Q: The target is the dimerisation domain of a cyanobacterial glutamyl-tRNA reductase protein: MDDLKAVVAQNQESRRRIAQEAEGLLEEESEAFDVWLRSLETVTTISCLRDKIETIREQELEKALSRLGSEFAEKHQEVIEALTRGIVNKILHDPMVQLRAQQDVEARRRCMQTLQMLFNLDVEELFS
The starting binder is a nanobody: EVQLVESGGGLVQAGGSLRLSCVASGIIIGLAYIAWYRQPPGNERDWVATISPRSIRYADSVKGRFTVSRDNAKNTLYLQMNSLEPEDTATYYCWDGYWDIWGQGTLVTVSS

The two are predicted to dock like this:
Amino acid sequence: MDDLKAVVAQNQESRRRIAQEAEGLLEEESEAFDVWLRSLETVTTISCLRDKIETIREQELEKALSRLGSEFAEKHQEVIEALTRGIVNKILHDPMVQLRAQQDVEARRRCMQTLQMLFNLDVEELFS
Amino acid sequence: EVQLVESGGGLVQAGGSLRLSCVASGIIIGLAYIAWYRQPPGNERDWVATISPRSIRYADSVKGRFTVSRDNAKNTLYLQMNSLEPEDTATYYCWDGYWDIWGQGTLVTVSS
């Protein structure tokens, strides 16, 4: 009788230890998944932002070239285009450095949500 | 660690074709904003093409001759270059718009 109760108690203790180890492993995987998911949101938000900025750059470049006249525009189109790209890249340089340096996951998420709101980005279509 | 590695460059005659590859690590290429740039000898880097989840864009100088594509399973970006001209001679780089990183480049030489 006492030997059977001791064996049952030992098995119950072992099951508790295994359950505690499994819970720790699941918790670590959940944290890793959250980090991965937030990284995915960051990449998609920035991709959408750059697409929107590129569309604006193209439209304004076309307007400018049209107003300069076809001969002048064709002669200088590549230099003017490079100017517009240089402006975009310089404006975006500091924000991208700051976003990459932000290690606070919740602060970065808030930045992404703010960018989505301010620039009217639709990141949901990237998953369709 | 985020990394881009270009390959596929070489010597090709004018009118020929070449396909460049950019293998990505630490980013998901199907969701990224990635571009091809090229740097002719003695000159600055020039934009060639950009691919994002929603769009593909080309510089006027390469439209109709170059095609960007990706293989999400291999996490690889491609640049198919057809009807090559000596003016296409350059070191070609891929660039990621979020991480602001460049690959090491792959040299393309187009002989006349």
Where do they meet?

A: On a mostly helical surface. CDR1 lies against the target's Trp36, Leu40 and Ser47, CDR2 faces its acidic Asp51, Glu54 and Glu58, and CDR3 reaches its Ile46, Arg50 and Arg100. Numbering is sequential along each chain rather than by an antibody scheme. All structures and outcomes here are computer predictions, with nothing measured.

Q: What does tyrosine in place of the binder's Ser52 do?

A: The candidate ranks far worse than its parent, the best design so far. Ser52, in CDR2, hydrogen bonds to the target's Asp51, and with tyrosine no reliable pose emerges. The ring is probably too bulky for a spot that suits a short hydroxyl group.

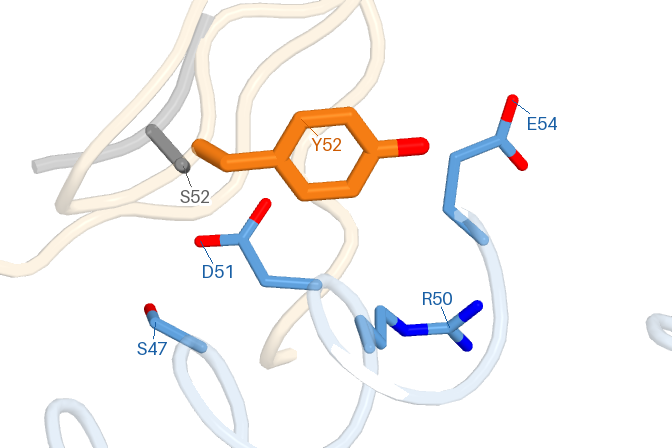
Tyrosine in place of Ser52, laid onto the parent's pose near the target's Ser47, Arg50, Asp51 and Glu54, with the old side chain gray, the new orange and target residues blue. Dashes in these pictures mark polar contacts in a single prediction; the text counts only contacts that most of the models share.

Q: And asparagine in place of Leu31 with glutamine in place of Ala32, both in CDR1?

A: The calculation strongly disfavors the pair. Leu31 rests on the target's Leu40 and Thr44, while Ala32 grazes its Val43 and Ser47. The candidate has no dependable pose. Polar amides may suit this largely nonpolar patch poorly, though either edit could be responsible.

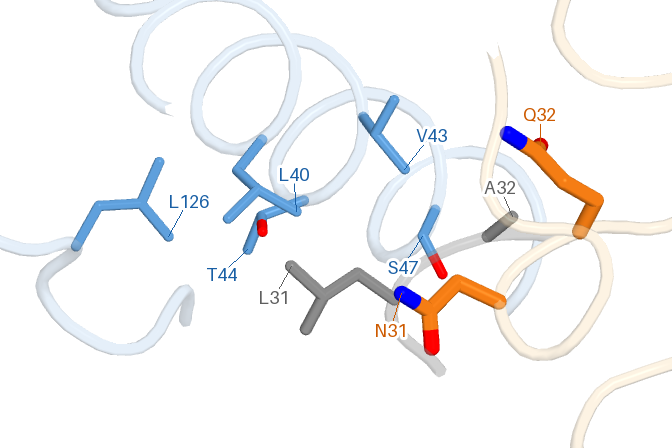
Asparagine in place of Leu31 and glutamine in place of Ala32, near the target's Leu40, Val43, Thr44 and Ser47.

Q: What about aspartate in place of Tyr33?

A: It ranks much worse. This CDR1 tyrosine lies against the target's Ser47, Arg50 and Asp51, and its backbone hydrogen bonds to that serine. Aspartate yields no convincing pose, perhaps because it removes the ring and brings negative charge near Asp51.

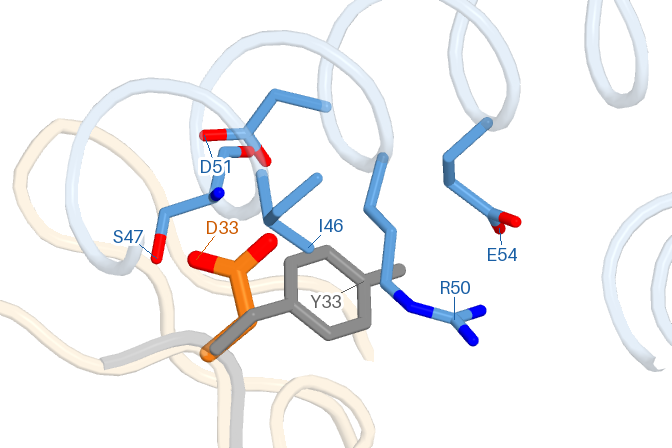
Aspartate in place of Tyr33, laid onto the parent's pose by the target's Ser47, Arg50 and Asp51.

Q: Suppose it is asparagine in place of Tyr33, with glutamine in place of Ala32?

A: That is heavily disfavored, and the pose is again uncertain. Asparagine is neutral but cannot cover the target's helix as a ring does. Glutamine may also crowd the target's Val43, so the effects cannot be separated.

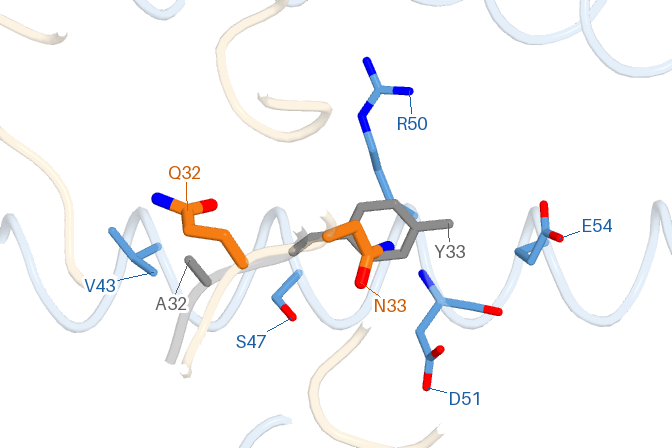
Asparagine in place of Tyr33 and glutamine in place of Ala32, near the target's Val43, Ser47 and Arg50.

Q: In CDR3, how does tyrosine in place of Trp95 fare?

A: Far worse than the parent. Trp95 packs against the target's Arg50, and tyrosine leaves the complex without a trustworthy pose. Tryptophan's broader ring system may be the better partner for arginine's flat, charged end.

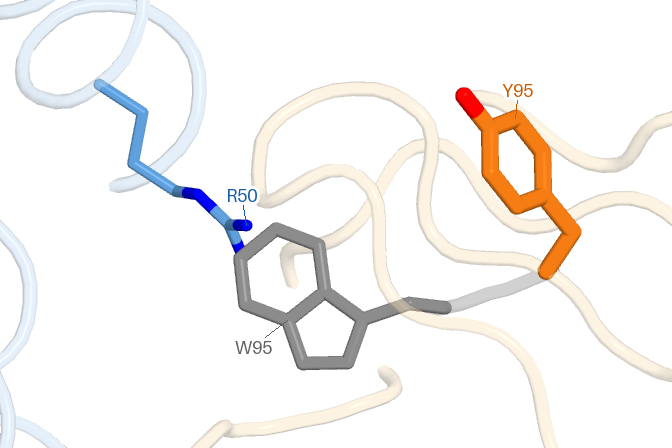
Tyrosine in place of Trp95, beside the target's Arg50.

Q: What happens with histidine in place of Tyr33?

A: The candidate ranks worse. Histidine keeps the backbone hydrogen bond and the packing on the target's Ser47 and Arg50, and the binder's Pro53 gains contact with Ser47. The packing on Asp51 goes, suggesting that the smaller ring does only part of tyrosine's job.

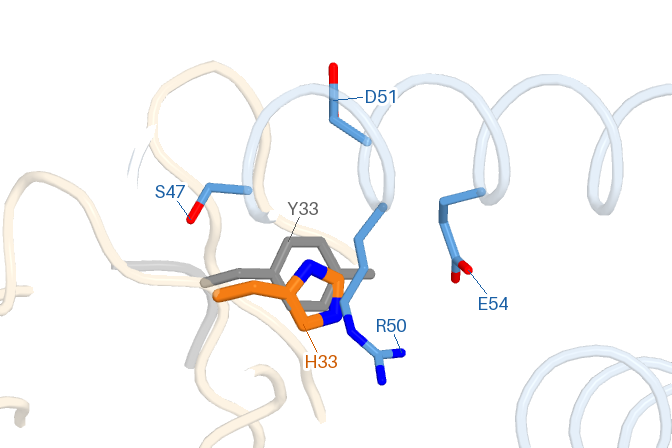
Histidine in place of Tyr33, by the target's Ser47, Arg50 and Asp51.

Q: And arginine in place of Tyr33?

A: The calculation disfavors it sharply, and no clear pose forms. Although arginine could in principle pair with the target's Asp51, it would put a flexible, positive chain where a ring lies against the target's Arg50.

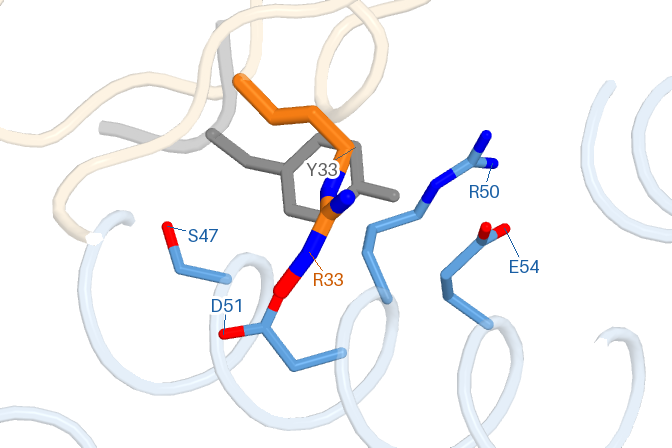
Arginine in place of Tyr33, near the target's Arg50, Asp51 and Glu54.

Q: What of leucine in place of Tyr33?

A: This too ranks far worse, without a credible pose. Nonpolar bulk alone seems insufficient, as branched leucine lacks the flat face that tyrosine presents to the target's Ser47 and Arg50.

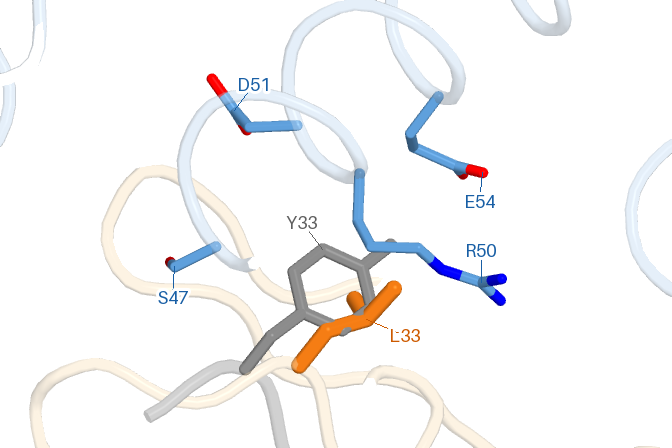
Leucine in place of Tyr33, near the target's Ser47, Arg50 and Asp51.

Q: How about phenylalanine in place of Leu31?

A: It ranks better and becomes the parent. Phenylalanine keeps the contact with the target's Leu40 and the backbone hydrogen bond to Ser47, while trading Thr44 for Phe127. The binder's Pro53 also settles against Ser47. The larger ring plausibly bridges the target's helix and its hydrophobic C-terminal end.

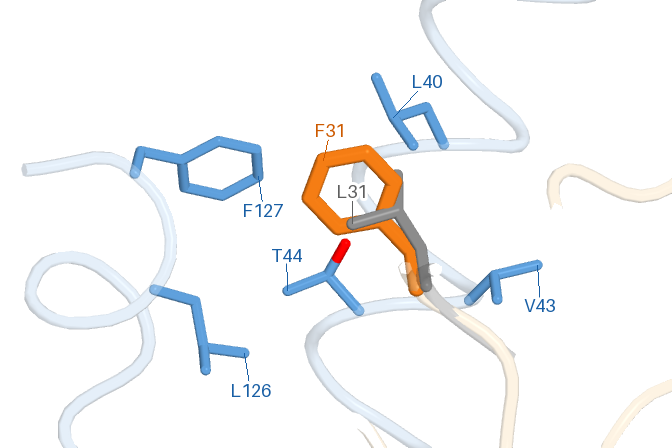
Phenylalanine in place of Leu31, among the target's Leu40, Thr44, Leu126 and Phe127.

Q: What about methionine in place of Ile28, together with valine in place of Tyr98?

A: The pair is favored, and both edits carry forward. In CDR1, methionine keeps isoleucine's contact with the target's Trp36 and adds Leu40. In CDR3, valine gives up tyrosine's contacts with the target's Thr42 and Arg100, keeps Ile46 and adds Val43. The binder's Trp99 takes over Thr42, and its Arg57 gains a salt bridge to the target's Glu54. A closer hydrophobic fit is plausible, but neither edit can be credited alone.

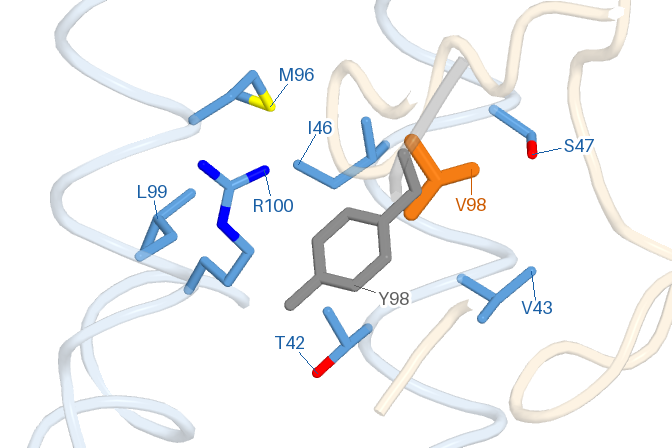
Valine in place of Tyr98, near the target's Thr42, Val43, Ile46 and Arg100.

Q: And phenylalanine in place of Tyr33, with valine in place of Thr50 in CDR2?

A: The candidate ranks much worse. Phenylalanine preserves tyrosine's contacts, and valine brushes the target's Glu54 where threonine has no steady contact. The binder's Arg57 stops packing on the target's Glu58. Each edit removes a hydroxyl, but these small contact changes do not explain so large a drop.

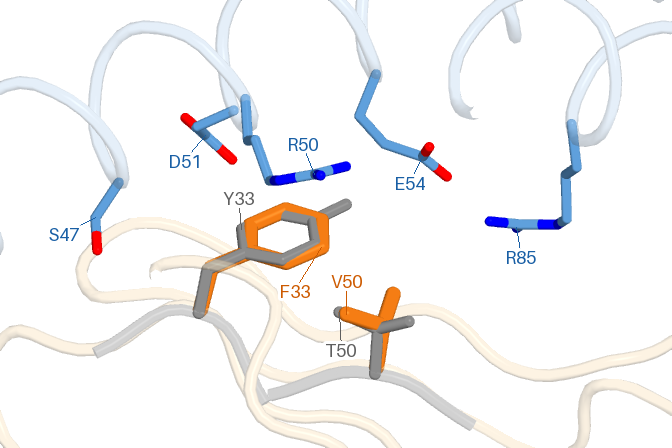
Phenylalanine in place of Tyr33 and valine in place of Thr50, near the target's Arg50, Asp51 and Glu54.

Q: What does leucine in place of Gly97 do?

A: It is strongly disfavored. The backbone of this CDR3 glycine hydrogen bonds to the target's Arg50, and with leucine no reliable pose remains. A side chain may obstruct that close approach or restrict the loop's shape.

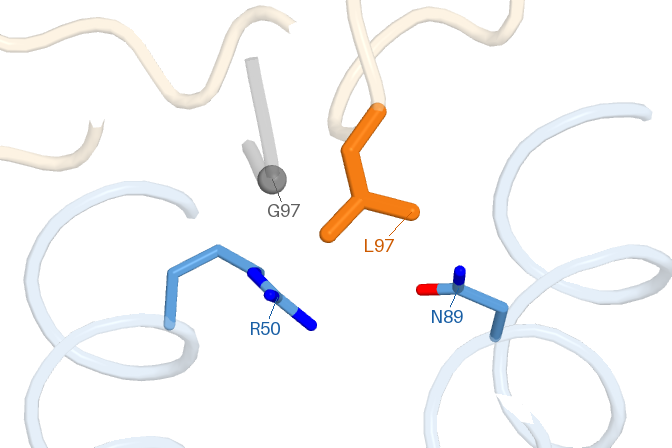
Leucine in place of Gly97, near the target's Arg50 and Asn89.

Q: What about valine in place of Met28 and isoleucine in place of Pro53?

A: Together they rank worse. Valine only skims the target's Trp36 and misses Leu40, while isoleucine, in CDR2, keeps Leu126 but loses Ser47. Hydrogen bonds from the binder's Tyr33 to Ser47 and from its Arg54 to the target's Asp122 also disappear. Shorter reach, the loss of proline's rigidity, or both may be responsible.

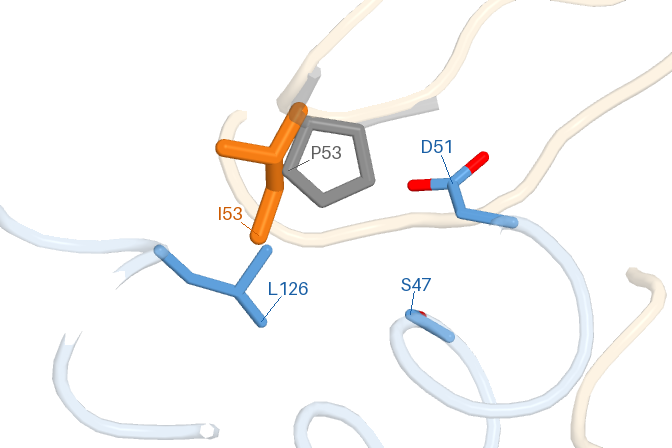
Isoleucine in place of Pro53, by the target's Ser47, Asp51 and Leu126.

Q: And alanine in place of Gly97?

A: The calculation disfavors it heavily. Alanine packs on the target's Arg50, and the backbone hydrogen bond switches from that residue to Arg100. The binder's Trp95 loses Arg50 and its Met28 loses the target's Leu40. Despite new contacts elsewhere, even a methyl group appears to disturb the loop's seating.

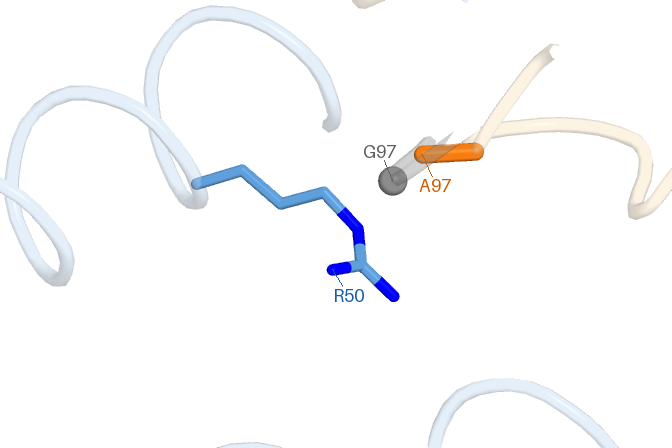
Alanine in place of Gly97, beside the target's Arg50.

Q: How does lysine in place of Arg54 fare, with aspartate in place of Gly97?

A: Worse than the parent. In CDR2, lysine keeps the salt bridge to the target's Glu125 and the packing on Leu126, but loses the hydrogen bond to Asp122's backbone. Aspartate forms salt bridges with the target's Arg50 and Arg100, yet the backbone bond to Arg50 and the binder's Trp95 contact vanish, as with alanine. Charge pairing may partly offset that disturbance, though the two edits are not separated.

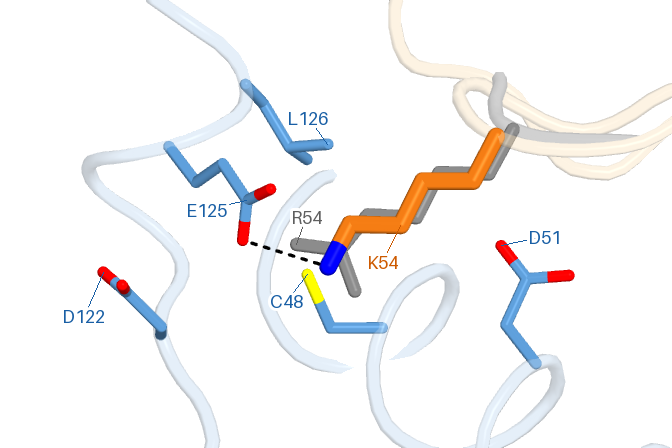
Lysine in place of Arg54, near the target's Asp122, Glu125 and Leu126.

Q: What about leucine in place of Gly30, in CDR1?

A: This ranks better and is the new parent. Glycine has no steady contact, and leucine only lightly touches the target's Leu40 and Val43. The benefit may be indirect: the binder's Met28 takes over the target's Val43 from Ile27, Phe31 gains the target's Leu126, and the binder's Arg54 adds a backbone hydrogen bond to the target's Asp51.

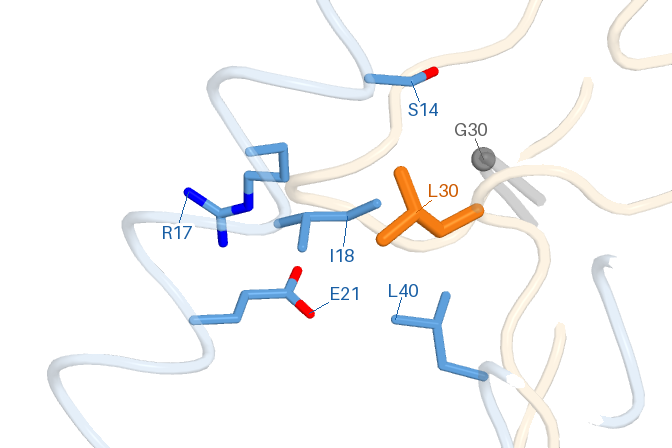
Leucine in place of Gly30, with the old binder laid onto the new pose, near the target's Arg17, Ile18, Glu21 and Leu40.

Q: And alanine in place of Asp100, in CDR3?

A: The ranking is essentially unchanged, so aspartate stays. Alanine loses the hydrogen bond to the target's His93 but keeps the backbone bond to the target's Arg100. The side-chain bond seems to contribute little.

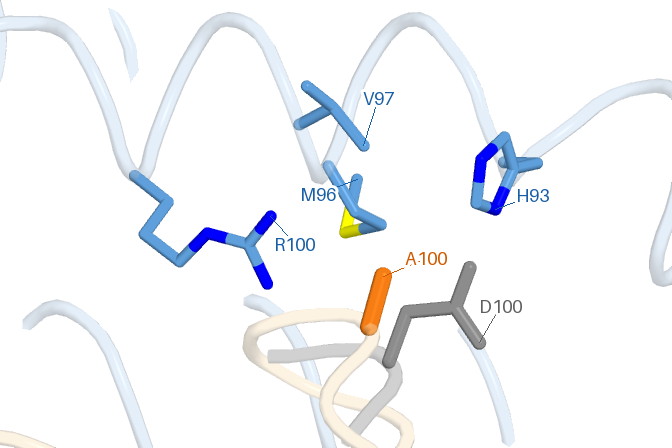
Alanine in place of Asp100, near the target's His93 and Arg100.

Q: What does aspartate in place of Ala32 do?

A: It ranks far worse. Where alanine grazes the target's Val43 and Ser47, aspartate presses on Val43. The binder's Leu30 also packs there, but Met28 loses the target's Trp36, Leu40 and Val43. A larger, charged group against this nonpolar surface probably displaces CDR1.

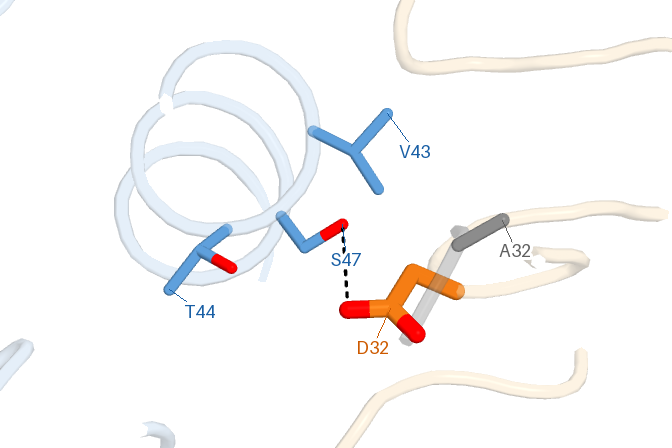
Aspartate in place of Ala32, by the target's Val43, Thr44 and Ser47.

Q: Which design ranks best overall?

A: The one carrying Met28, Leu30, Phe31 and Val98. It ranks far better than the start, with a confidently predicted interface, and its sequence is: EVQLVESGGGLVQAGGSLRLSCVASGIMILFAYIAWYRQPPGNERDWVATISPRSIRYADSVKGRFTVSRDNAKNTLYLQMNSLEPEDTATYYCWDGVWDIWGQGTLVTVSS

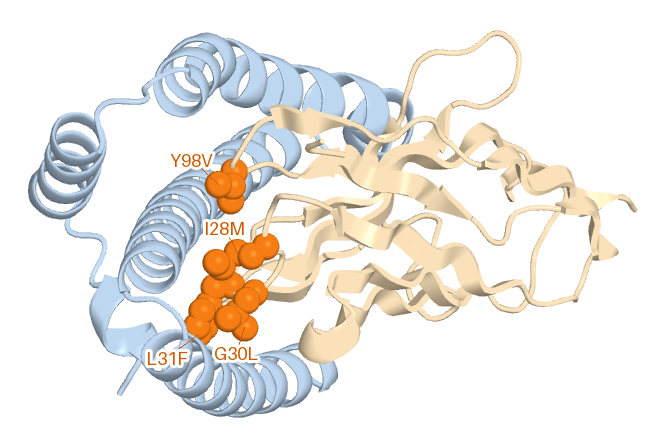
The whole final complex, target pale blue and binder pale orange, with side chains that differ from the start as orange spheres.

Q: What does this target want from a binder?

A: The predictions favor hydrophobic side chains along its helix from Trp36 to Ile46. The binder's long Met28 spans the target's Trp36 to Val43, aromatic Phe31 links Leu40 to Leu126 and Phe127, and compact Val98 meets Val43 and Ile46, with Leu30 at the edge.

Around the target's Arg50, they favor keeping the binder's Tyr33 and Trp95 as broad rings and Gly97 free of a side chain. The target's acidic Asp51, Glu54, Glu58 and Glu125 are met by the binder's small, polar Ser52 and positive Arg54 and Arg57. Its Trp99 covers the target's Arg100, while its Asp100 side chain appears dispensable.

The calculation disfavors bulk at binder position 52, larger polar or charged groups at 32, nonaromatic residues at 33 and every replacement tried at 97, even one that adds salt bridges.